# Substitutions in a minibinder against a RelE/ParE family toxin

The target is a type II toxin-antitoxin system RelE/ParE family toxin from Sphaerotilaceae.

Target sequence: MRARWTREARAQLKHQVHYLAERNRQAADRLYLDAHAAADLIARHPEFGRPIDPRVREWGIGREKRYLLRYVPKALVVDIVEFWHTAQERSLPA

Starting binder sequence: SEDDISFALLEAAGEAIELKAENPEKFSEDDEKAFLEALKELQEALEVENYEERRREFKKALRKILKIFESVPSDPDIKKWIKKAKKLLQ

Co-folded model of the target and the binder:
């Protein structure tokens, strides 16, 4: 199955990578590469992600699962539709 | 600049992963295995603490991917990536 990033998901990844790069460039580089590697894995195994509704599945990135991919499996392609940091919905210590 | 992984090098790696995922029929089982091994080496290179070693190991792994792409059935997007990668890897 092919993998395809939506414009929105690609922008979300770039945003998170740039934000992290101001604090830790090496971690940002790892995030960028790990996100693309996860998309490739999901294209090969679209059933691996957790279903969150009838069409959308979710996959955690990294050992600590700090980032999530949301994707929609279709007949010939998997659309990567969202990318975000799990802790951004909550206050974090400075 | 020469001491850091440039966004251009990192972007080239991401583009290679996307191209393989978009063209699965062009990569044999052996090509896929070699690609995934090189991808693991890219990820491991980014764990290296020393900037010069990190850059050197990253380029080494990306050269393995370049070699794979040079051996698969050609198309305009793969050819464009090969030209870009050769320039970045000198």
């Amino acid at each position: 199955m092919r993998a395809r990033w939506t414009r929105e998901a690609r922008a979300q990844l770039k945003h998170q990578v740039h934000y992290l790069a101001e604090r830790n460039r090496q971690a940002a580089d790892r995030l960028y590469l790990d996100a693309h590697a996860a998309a490739d894995l999901i294209a090969r195994h679209p059933e691996f992600g957790r279903p969150i509704d009838p069409r959308v599945r979710e996959w955690g990135i990294g050992r600590e699962k700090r980032y999530l991919l949301r994707y929609v499996p279709k007949a010939l392609v998997v659309d990567i539709v969202e990318f975000w940091h799990t802790a951004q919905e909550r206050s974090l210590p400075a | 600049s020469e001491d850091d992984i440039s966004f251009a090098l990192l972007e080239a790696a991401g583009e290679a992963i996307e191209l393989k995922a978009e063209n699965p029929e062009k990569f044999s089982e052996d090509d896929e295995k070699a690609f995934l091994e090189a991808l693991k080496e890219l990820q491991e290179a980014l764990e290296v603490e020393n900037y010069e070693e990190r850059r050197r190991e990253f380029k080494k792994a990306l050269r393995k991917i370049l070699k794979i792409f040079e051996s698969v059935p050609s198309d305009p997007d793969i050819k464009k990536w090969i030209k870009k990668a050769k320039k970045l890897l000198q």

All structures and binding outcomes here are predictions from a modeled interface, not measurements.

## 1. S6D and E49N

The model says S6D and E49N together strengthen the interface. Both lie in binder loops: position 6 grazes target R25 and position 49 grazes target Q26, before and after substitution. An aspartate near an arginine could be electrostatically favorable, but the contacts do not explain the gain. This mutant becomes the parent, the best design so far, on which the next substitutions are made.

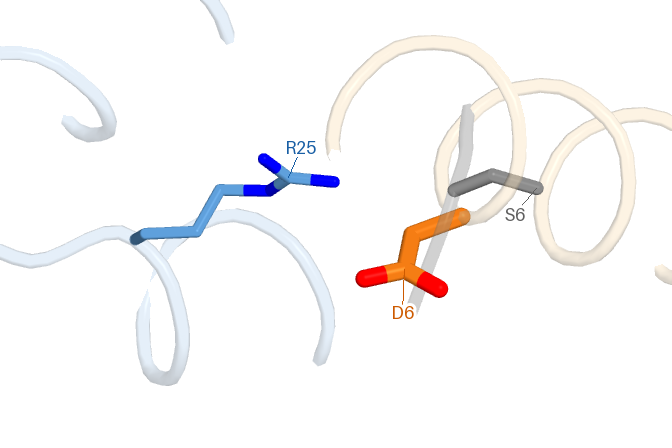
S6D beside target R25, with the old side chain in gray, the new one in orange and target residues in blue. Throughout, dashed lines are the polar contacts of just the one model drawn; the text goes by what most predictions agree on, which may be fewer bonds.

## 2. D31L and L36D

According to the prediction, the D31L/L36D mutant binds about as well as the parent. In helix 2, neither residue at 31 makes steady target contact. L36 rests against target R44, whereas D36 forms a salt bridge with it but sits near the like-charged target D40. Binder E32 loses that same attraction and repulsion, so the exchange may simply balance. The parent is retained.

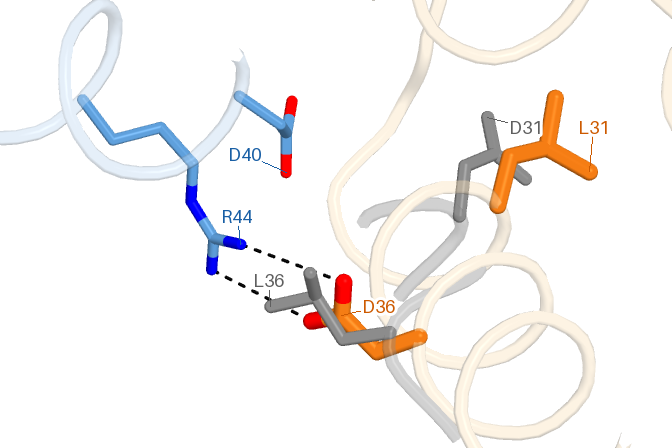
L36D and D31L, with target D40 and R44.

## 3. F7K, I17Q and L36I

Incorporating F7K, I17Q and L36I is expected to reduce affinity sharply, and no reliable bound arrangement emerges. In the parent, helix 1 places F7 lightly against target R25 and I17 against target H36, while L36 meets target R44. Lysine could repel R25, and glutamine makes a hydrophobic contact polar, but their effects cannot be separated. None is kept.

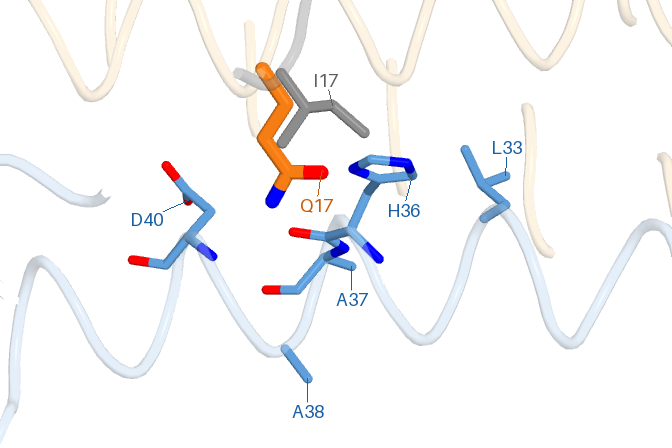
I17Q overlaid on the parent's pose, near target L33, H36, A37 and D40.

## 4. D6Q and I17R

The model says D6Q and I17R greatly weaken the interface, leaving the binder's placement uncertain. D6Q removes a negative charge near target R25. I17R puts a long, charged side chain where isoleucine lies against target H36. A second setback involving a polar residue at 17 suggests that this site prefers a compact hydrophobic group. The parent stands.

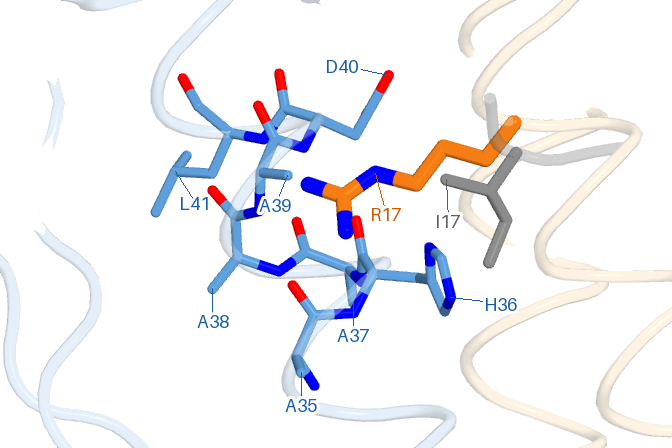
I17R overlaid on the parent's pose, near target H36, A37 and D40.

## 5. A21E and F58V

According to the prediction, the A21E/F58V mutant binds far worse than the parent, with no dependable docking. A21, in helix 1, makes a backbone hydrogen bond with the backbone of target A3, a close approach that may leave little room for glutamate. F58, in helix 3, only brushes target L33, so shrinking it might instead disturb the binder's own packing. Both are discarded.

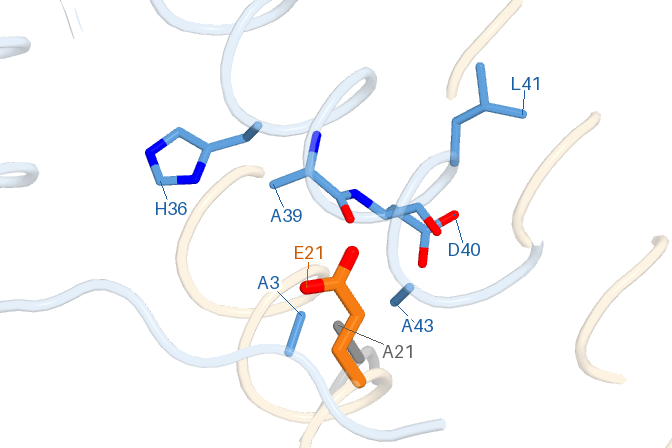
A21E overlaid on the parent's pose, near target A3, H36 and D40.

## 6. I17R, L39M and E47W

Incorporating I17R, L39M and E47W is predicted to lower affinity severely, and the complex cannot be modeled with confidence. Arginine again replaces the isoleucine against target H36. In helix 2, methionine replaces a leucine that covers target L33 and A37, and tryptophan removes the charge that pairs E47 with target R30. Because I17R recurs, little can be concluded about the other two. The parent is unchanged.

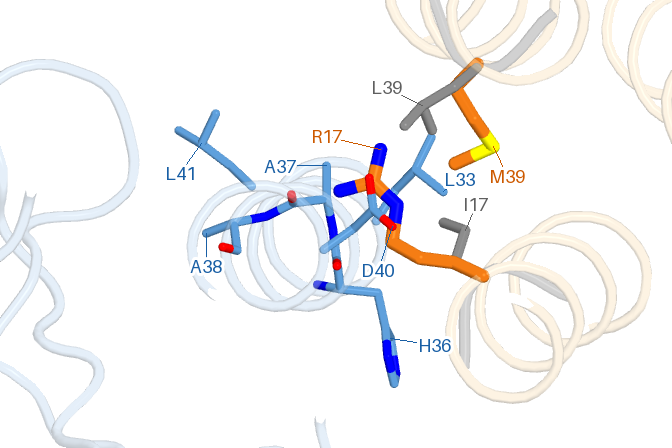
I17R and L39M overlaid on the parent's pose, near target L33, H36, A37 and D40.

## 7. E18Q, Q43H and L46F

The model says E18Q, Q43H and L46F weaken the interface markedly, yielding no trustworthy pose. E18, in helix 1, lies against target W5 and H36 and forms a salt bridge with target R10, which neutral glutamine cannot reproduce. In helix 2, Q43 touches target L33 and hydrogen-bonds to D34, while L46 nestles among target D29, R30 and L33. Rigid rings may fit poorly at either site. The mutant is set aside.

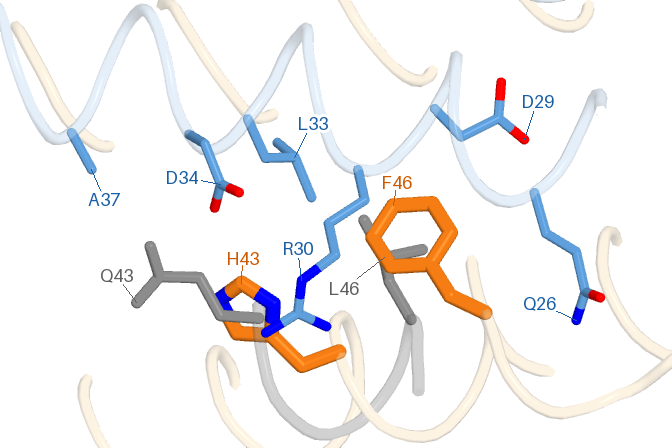
L46F and Q43H, with target Q26, D29, R30, L33 and D34.

## 8. G14V and K20S

According to the prediction, the G14V/K20S mutant binds worse than the parent. In helix 1, valine turns glycine's glancing contact with target Y32 and H36 into real packing. Serine hydrogen-bonds to target R44, relieving the like-charge pairing of K20 with that residue but giving up its salt bridge to target D40.

Binder E18 also loses contact with target W5, and binder E22 its backbone hydrogen bond to target R2. These losses apparently outweigh the added packing, and the parent stays.

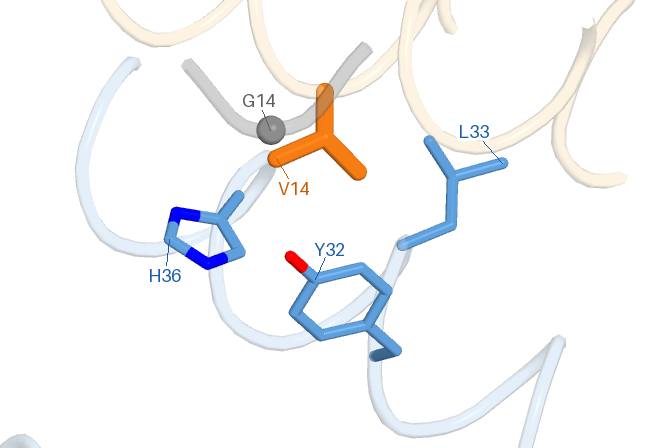
G14V, with target Y32, L33 and H36.

## 9. L42F and L46F

Incorporating L42F and L46F is expected to cost a great deal of affinity, and no convincing complex results. Both helix 2 leucines contact target L33, and L46 also meets target D29 and R30. Phenylalanine preserves hydrophobicity but adds bulk, so crowding is a reasonable inference, consistent with the earlier L46F mutant. The leucines remain.

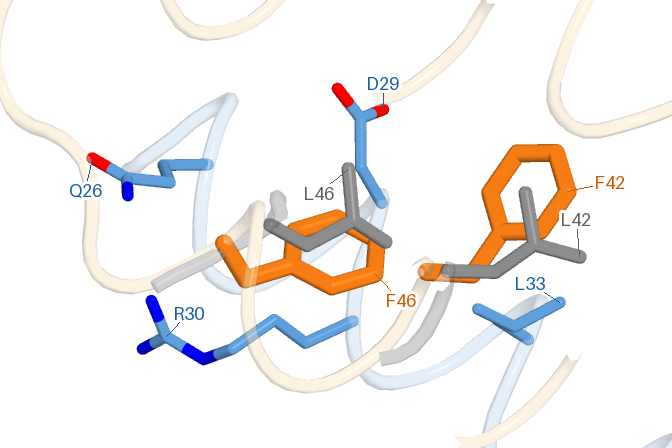
L46F and L42F overlaid on the parent's pose, near target Q26, D29, R30 and L33.

## 10. F7Y and V48I

The model says F7Y and V48I leave the interface essentially intact. Tyrosine, like phenylalanine, only skims target R25. Loop residue 48 hydrogen-bonds to target Q26 through its backbone, an interaction available to isoleucine and valine alike. With no clear gain, neither substitution is adopted.

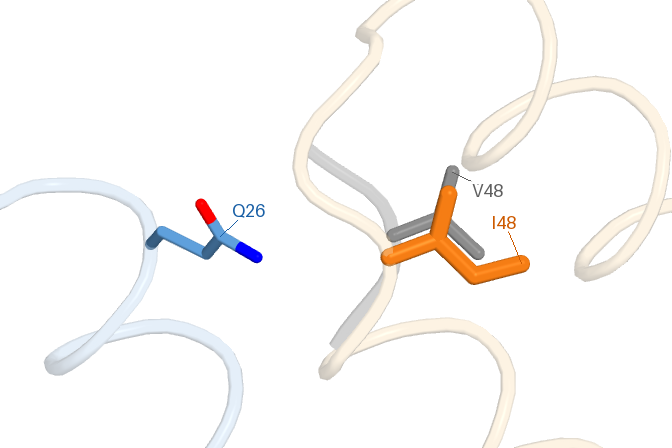
V48I beside target Q26.

## 11. E11P and R54Q

According to the prediction, the E11P/R54Q mutant binds much more weakly than the parent. Position 11 stays in slight contact with target Y32, but proline lacks a backbone amide hydrogen and could distort helix 1. In helix 3, R54 lies along target Q26 and hydrogen-bonds to it, whereas the shorter glutamine scarcely reaches it. Either change could contribute, and both are dropped.

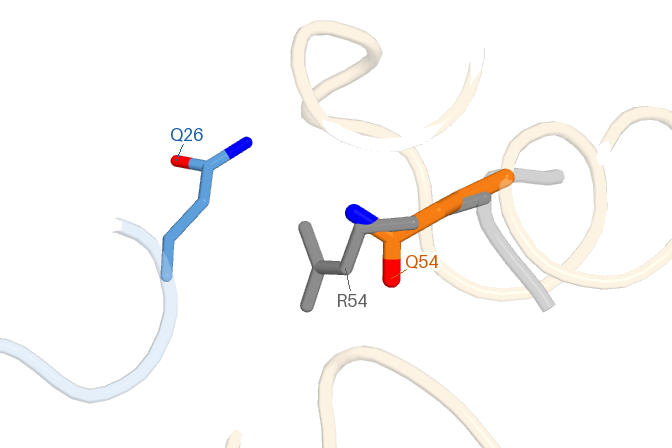
R54Q beside target Q26.

## 12. D3T, L10Y and L39K

Incorporating D3T, L10Y and L39K is predicted to reduce affinity steeply, leaving the binding mode unresolved. Threonine removes the charge pairing loop residue D3 with target R25. Tyrosine enlarges the helix 1 residue that fits against target D29 and Y32. Lysine brings a charge to the hydrophobic patch of target L33 and A37. Each is a plausible liability, and the parent is kept.

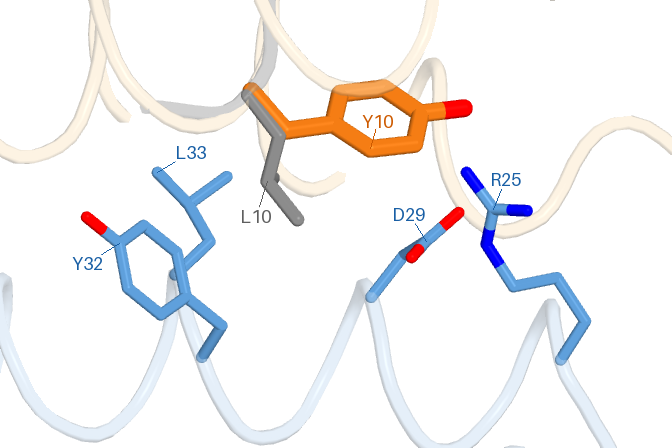
L10Y overlaid on the parent's pose, near target R25, D29, Y32 and L33.

## 13. E18R and P24L

The model says E18R and P24L substantially weaken the interface. Arginine at 18 makes no lasting target contact, forfeiting the salt bridge to target R10 and the packing with W5 and H36. Repulsion from R10 is a likely reason. In the loop, position 24 trades target R2 for M1, and elsewhere binder L39 loses target L33. The mutant is not carried forward.

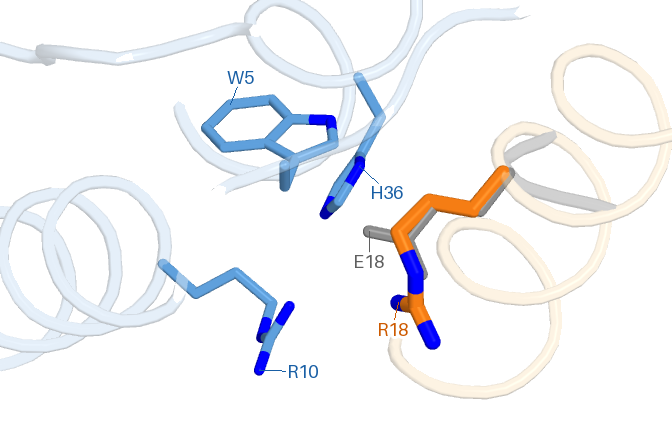
E18R, with target W5, R10 and H36.

## 14. K20L and E47Q

According to the prediction, the K20L/E47Q mutant binds far less well than the parent, and its position on the target is uncertain. Each substitution neutralizes a salt-bridge partner: K20 pairs with target D40, and E47 with target R30. Together with the earlier mutants at these positions, this suggests that the charges matter, although neither is tested alone. Both charges are retained.

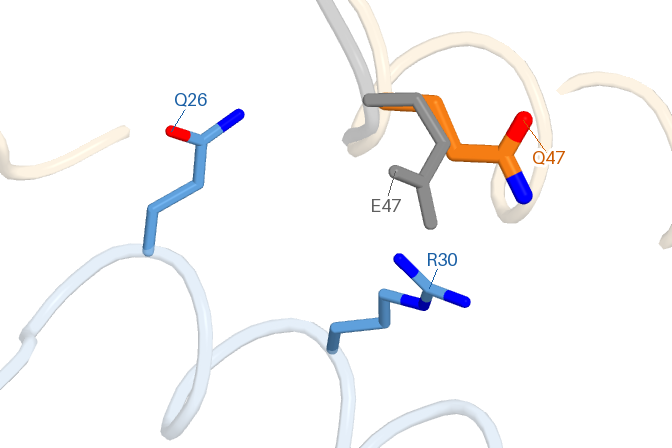
E47Q, with target Q26 and R30.

## 15. L46V and V48Y

Incorporating L46V and V48Y is expected to leave affinity about the same. Both positions keep their backbone hydrogen bonds to target Q26, and V46 still meets target D29, R30 and L33. Contact with L33 shifts from binder L39 and L42 to binder L10, while Q26 exchanges its hydrogen bond with binder R54 for one with the E47 backbone. Position 46 seems to accept a smaller side chain more readily than a larger one. The parent stays.

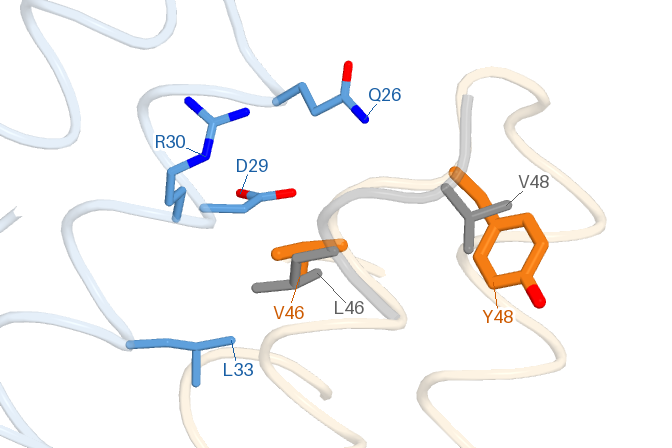
L46V and V48Y, with target Q26, D29, R30 and L33.

## 16. E22I and F58Y

The model says E22I and F58Y severely weaken the interface, with no well-defined complex. E22, in helix 1, bonds to target R2 through its backbone, and F58 is only marginally in contact with target L33. These contacts do not explain so large a loss, though both mutants altering F58 fare poorly, hinting at a structural role. Neither substitution is kept.

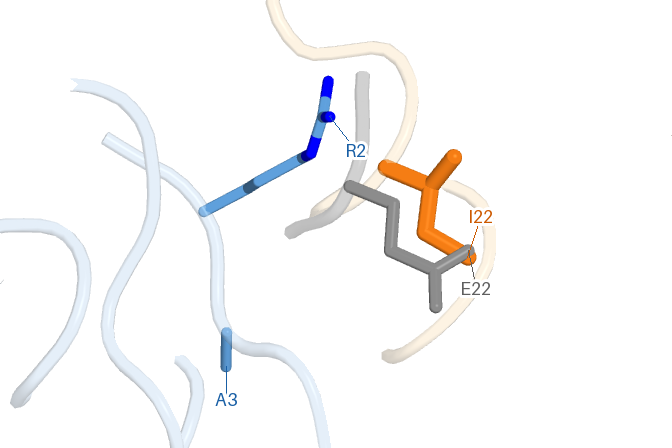
E22I, with target R2 and A3.

## 17. L10I and E11D

According to the prediction, the L10I/E11D mutant binds better than the parent. Isoleucine preserves the packing against target D29 and Y32. The shorter aspartate hydrogen-bonds to Y32, which glutamate only grazes. Target R25 gains packing from binder D4 and a backbone hydrogen bond from binder I5, and binder A21 settles against target D40.

These gains apparently outweigh the loss of the E22 backbone bond to target R2 and of the contacts from binder L39 and Q43 to target L33. This mutant becomes the parent.

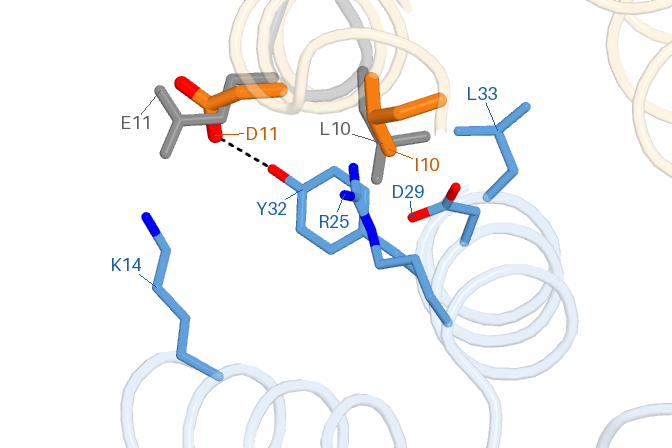
L10I and E11D, with target R25, D29, Y32 and L33.

## 18. P24R and S74P

Incorporating P24R and S74P is predicted to make little difference to affinity. P24 rests on target R2, whereas arginine hydrogen-bonds to the backbone of target M1 and lies against target R44, seemingly an even trade. Loop position 74 has no steady target contact as either residue. The parent is retained.

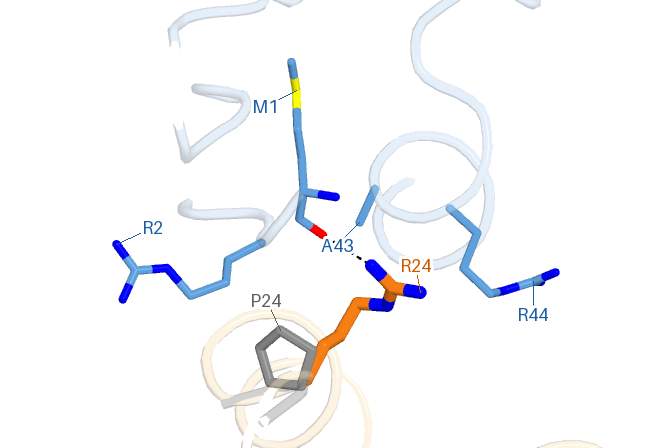
P24R, with target M1, R2 and R44.

## 19. I17V, E22A and D31L

The model says I17V, E22A and D31L strengthen the interface. Valine keeps the hydrophobic contact with target H36. Alanine still brushes target R2 and A3 but no longer R10, and position 31 remains without steady target contact.

Binder L39 and Q43 regain target L33 as binder F58 loses it, and binder E32 gives up both its salt bridge to target R44 and its proximity to D40. Smaller side chains may let the helices seat better, but no substitution can be credited alone. All three are kept.

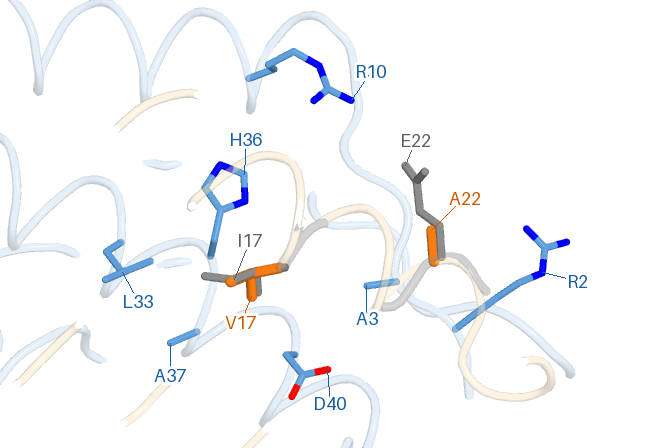
I17V and E22A, with target R2, A3, R10, L33 and H36.

## The final design

The last mutant is the best overall, combining S6D, L10I, E11D, I17V, E22A, D31L and E49N. Its interface is modeled with confidence, and it is predicted to bind far better than the starting design.

Final binder sequence: SEDDIDFALIDAAGEAVELKAANPEKFSEDLEKAFLEALKELQEALEVNNYEERRREFKKALRKILKIFESVPSDPDIKKWIKKAKKLLQ

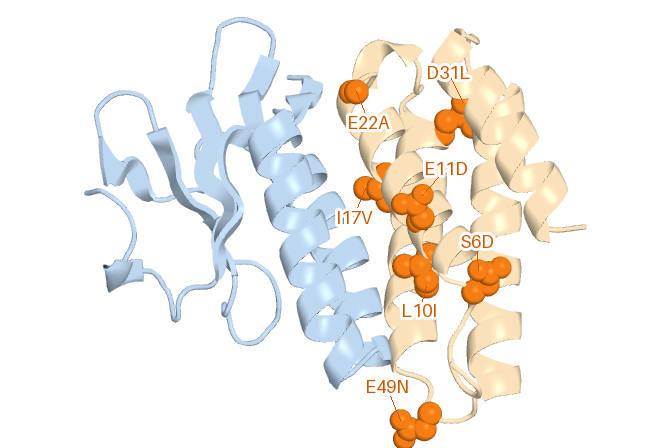
The final complex, with the target in pale blue, the binder in pale orange and side chains that differ from the start as orange spheres.

## What the target favors

The predictions favor compact aliphatic side chains along the target helix spanning D29 to A37. The binder supplies isoleucine at 10 against D29 and Y32, valine at 17 against H36, and leucines at 39, 42 and 46 around L33, with valine tolerated at 46.

Around this core, the predictions favor complementary charges: binder E18 with target R10, binder K20 with target D40, binder E47 with target R30, and binder D4 with target R25. Binder D11, Q43 and R54 hydrogen-bond to target Y32, D34 and Q26, respectively. A small alanine at 21 suits the backbone pairing with target A3, while position 48, which bonds through its backbone, accepts varied side chains.

The changes to avoid are polar residues at 17, aromatic bulk at 10, 42 or 46, a charge at 39, proline at 11, replacement of F58, and loss of the charges at 18, 20 or 47. Because every mutant combines substitutions, these preferences remain inferences from the modeled complexes.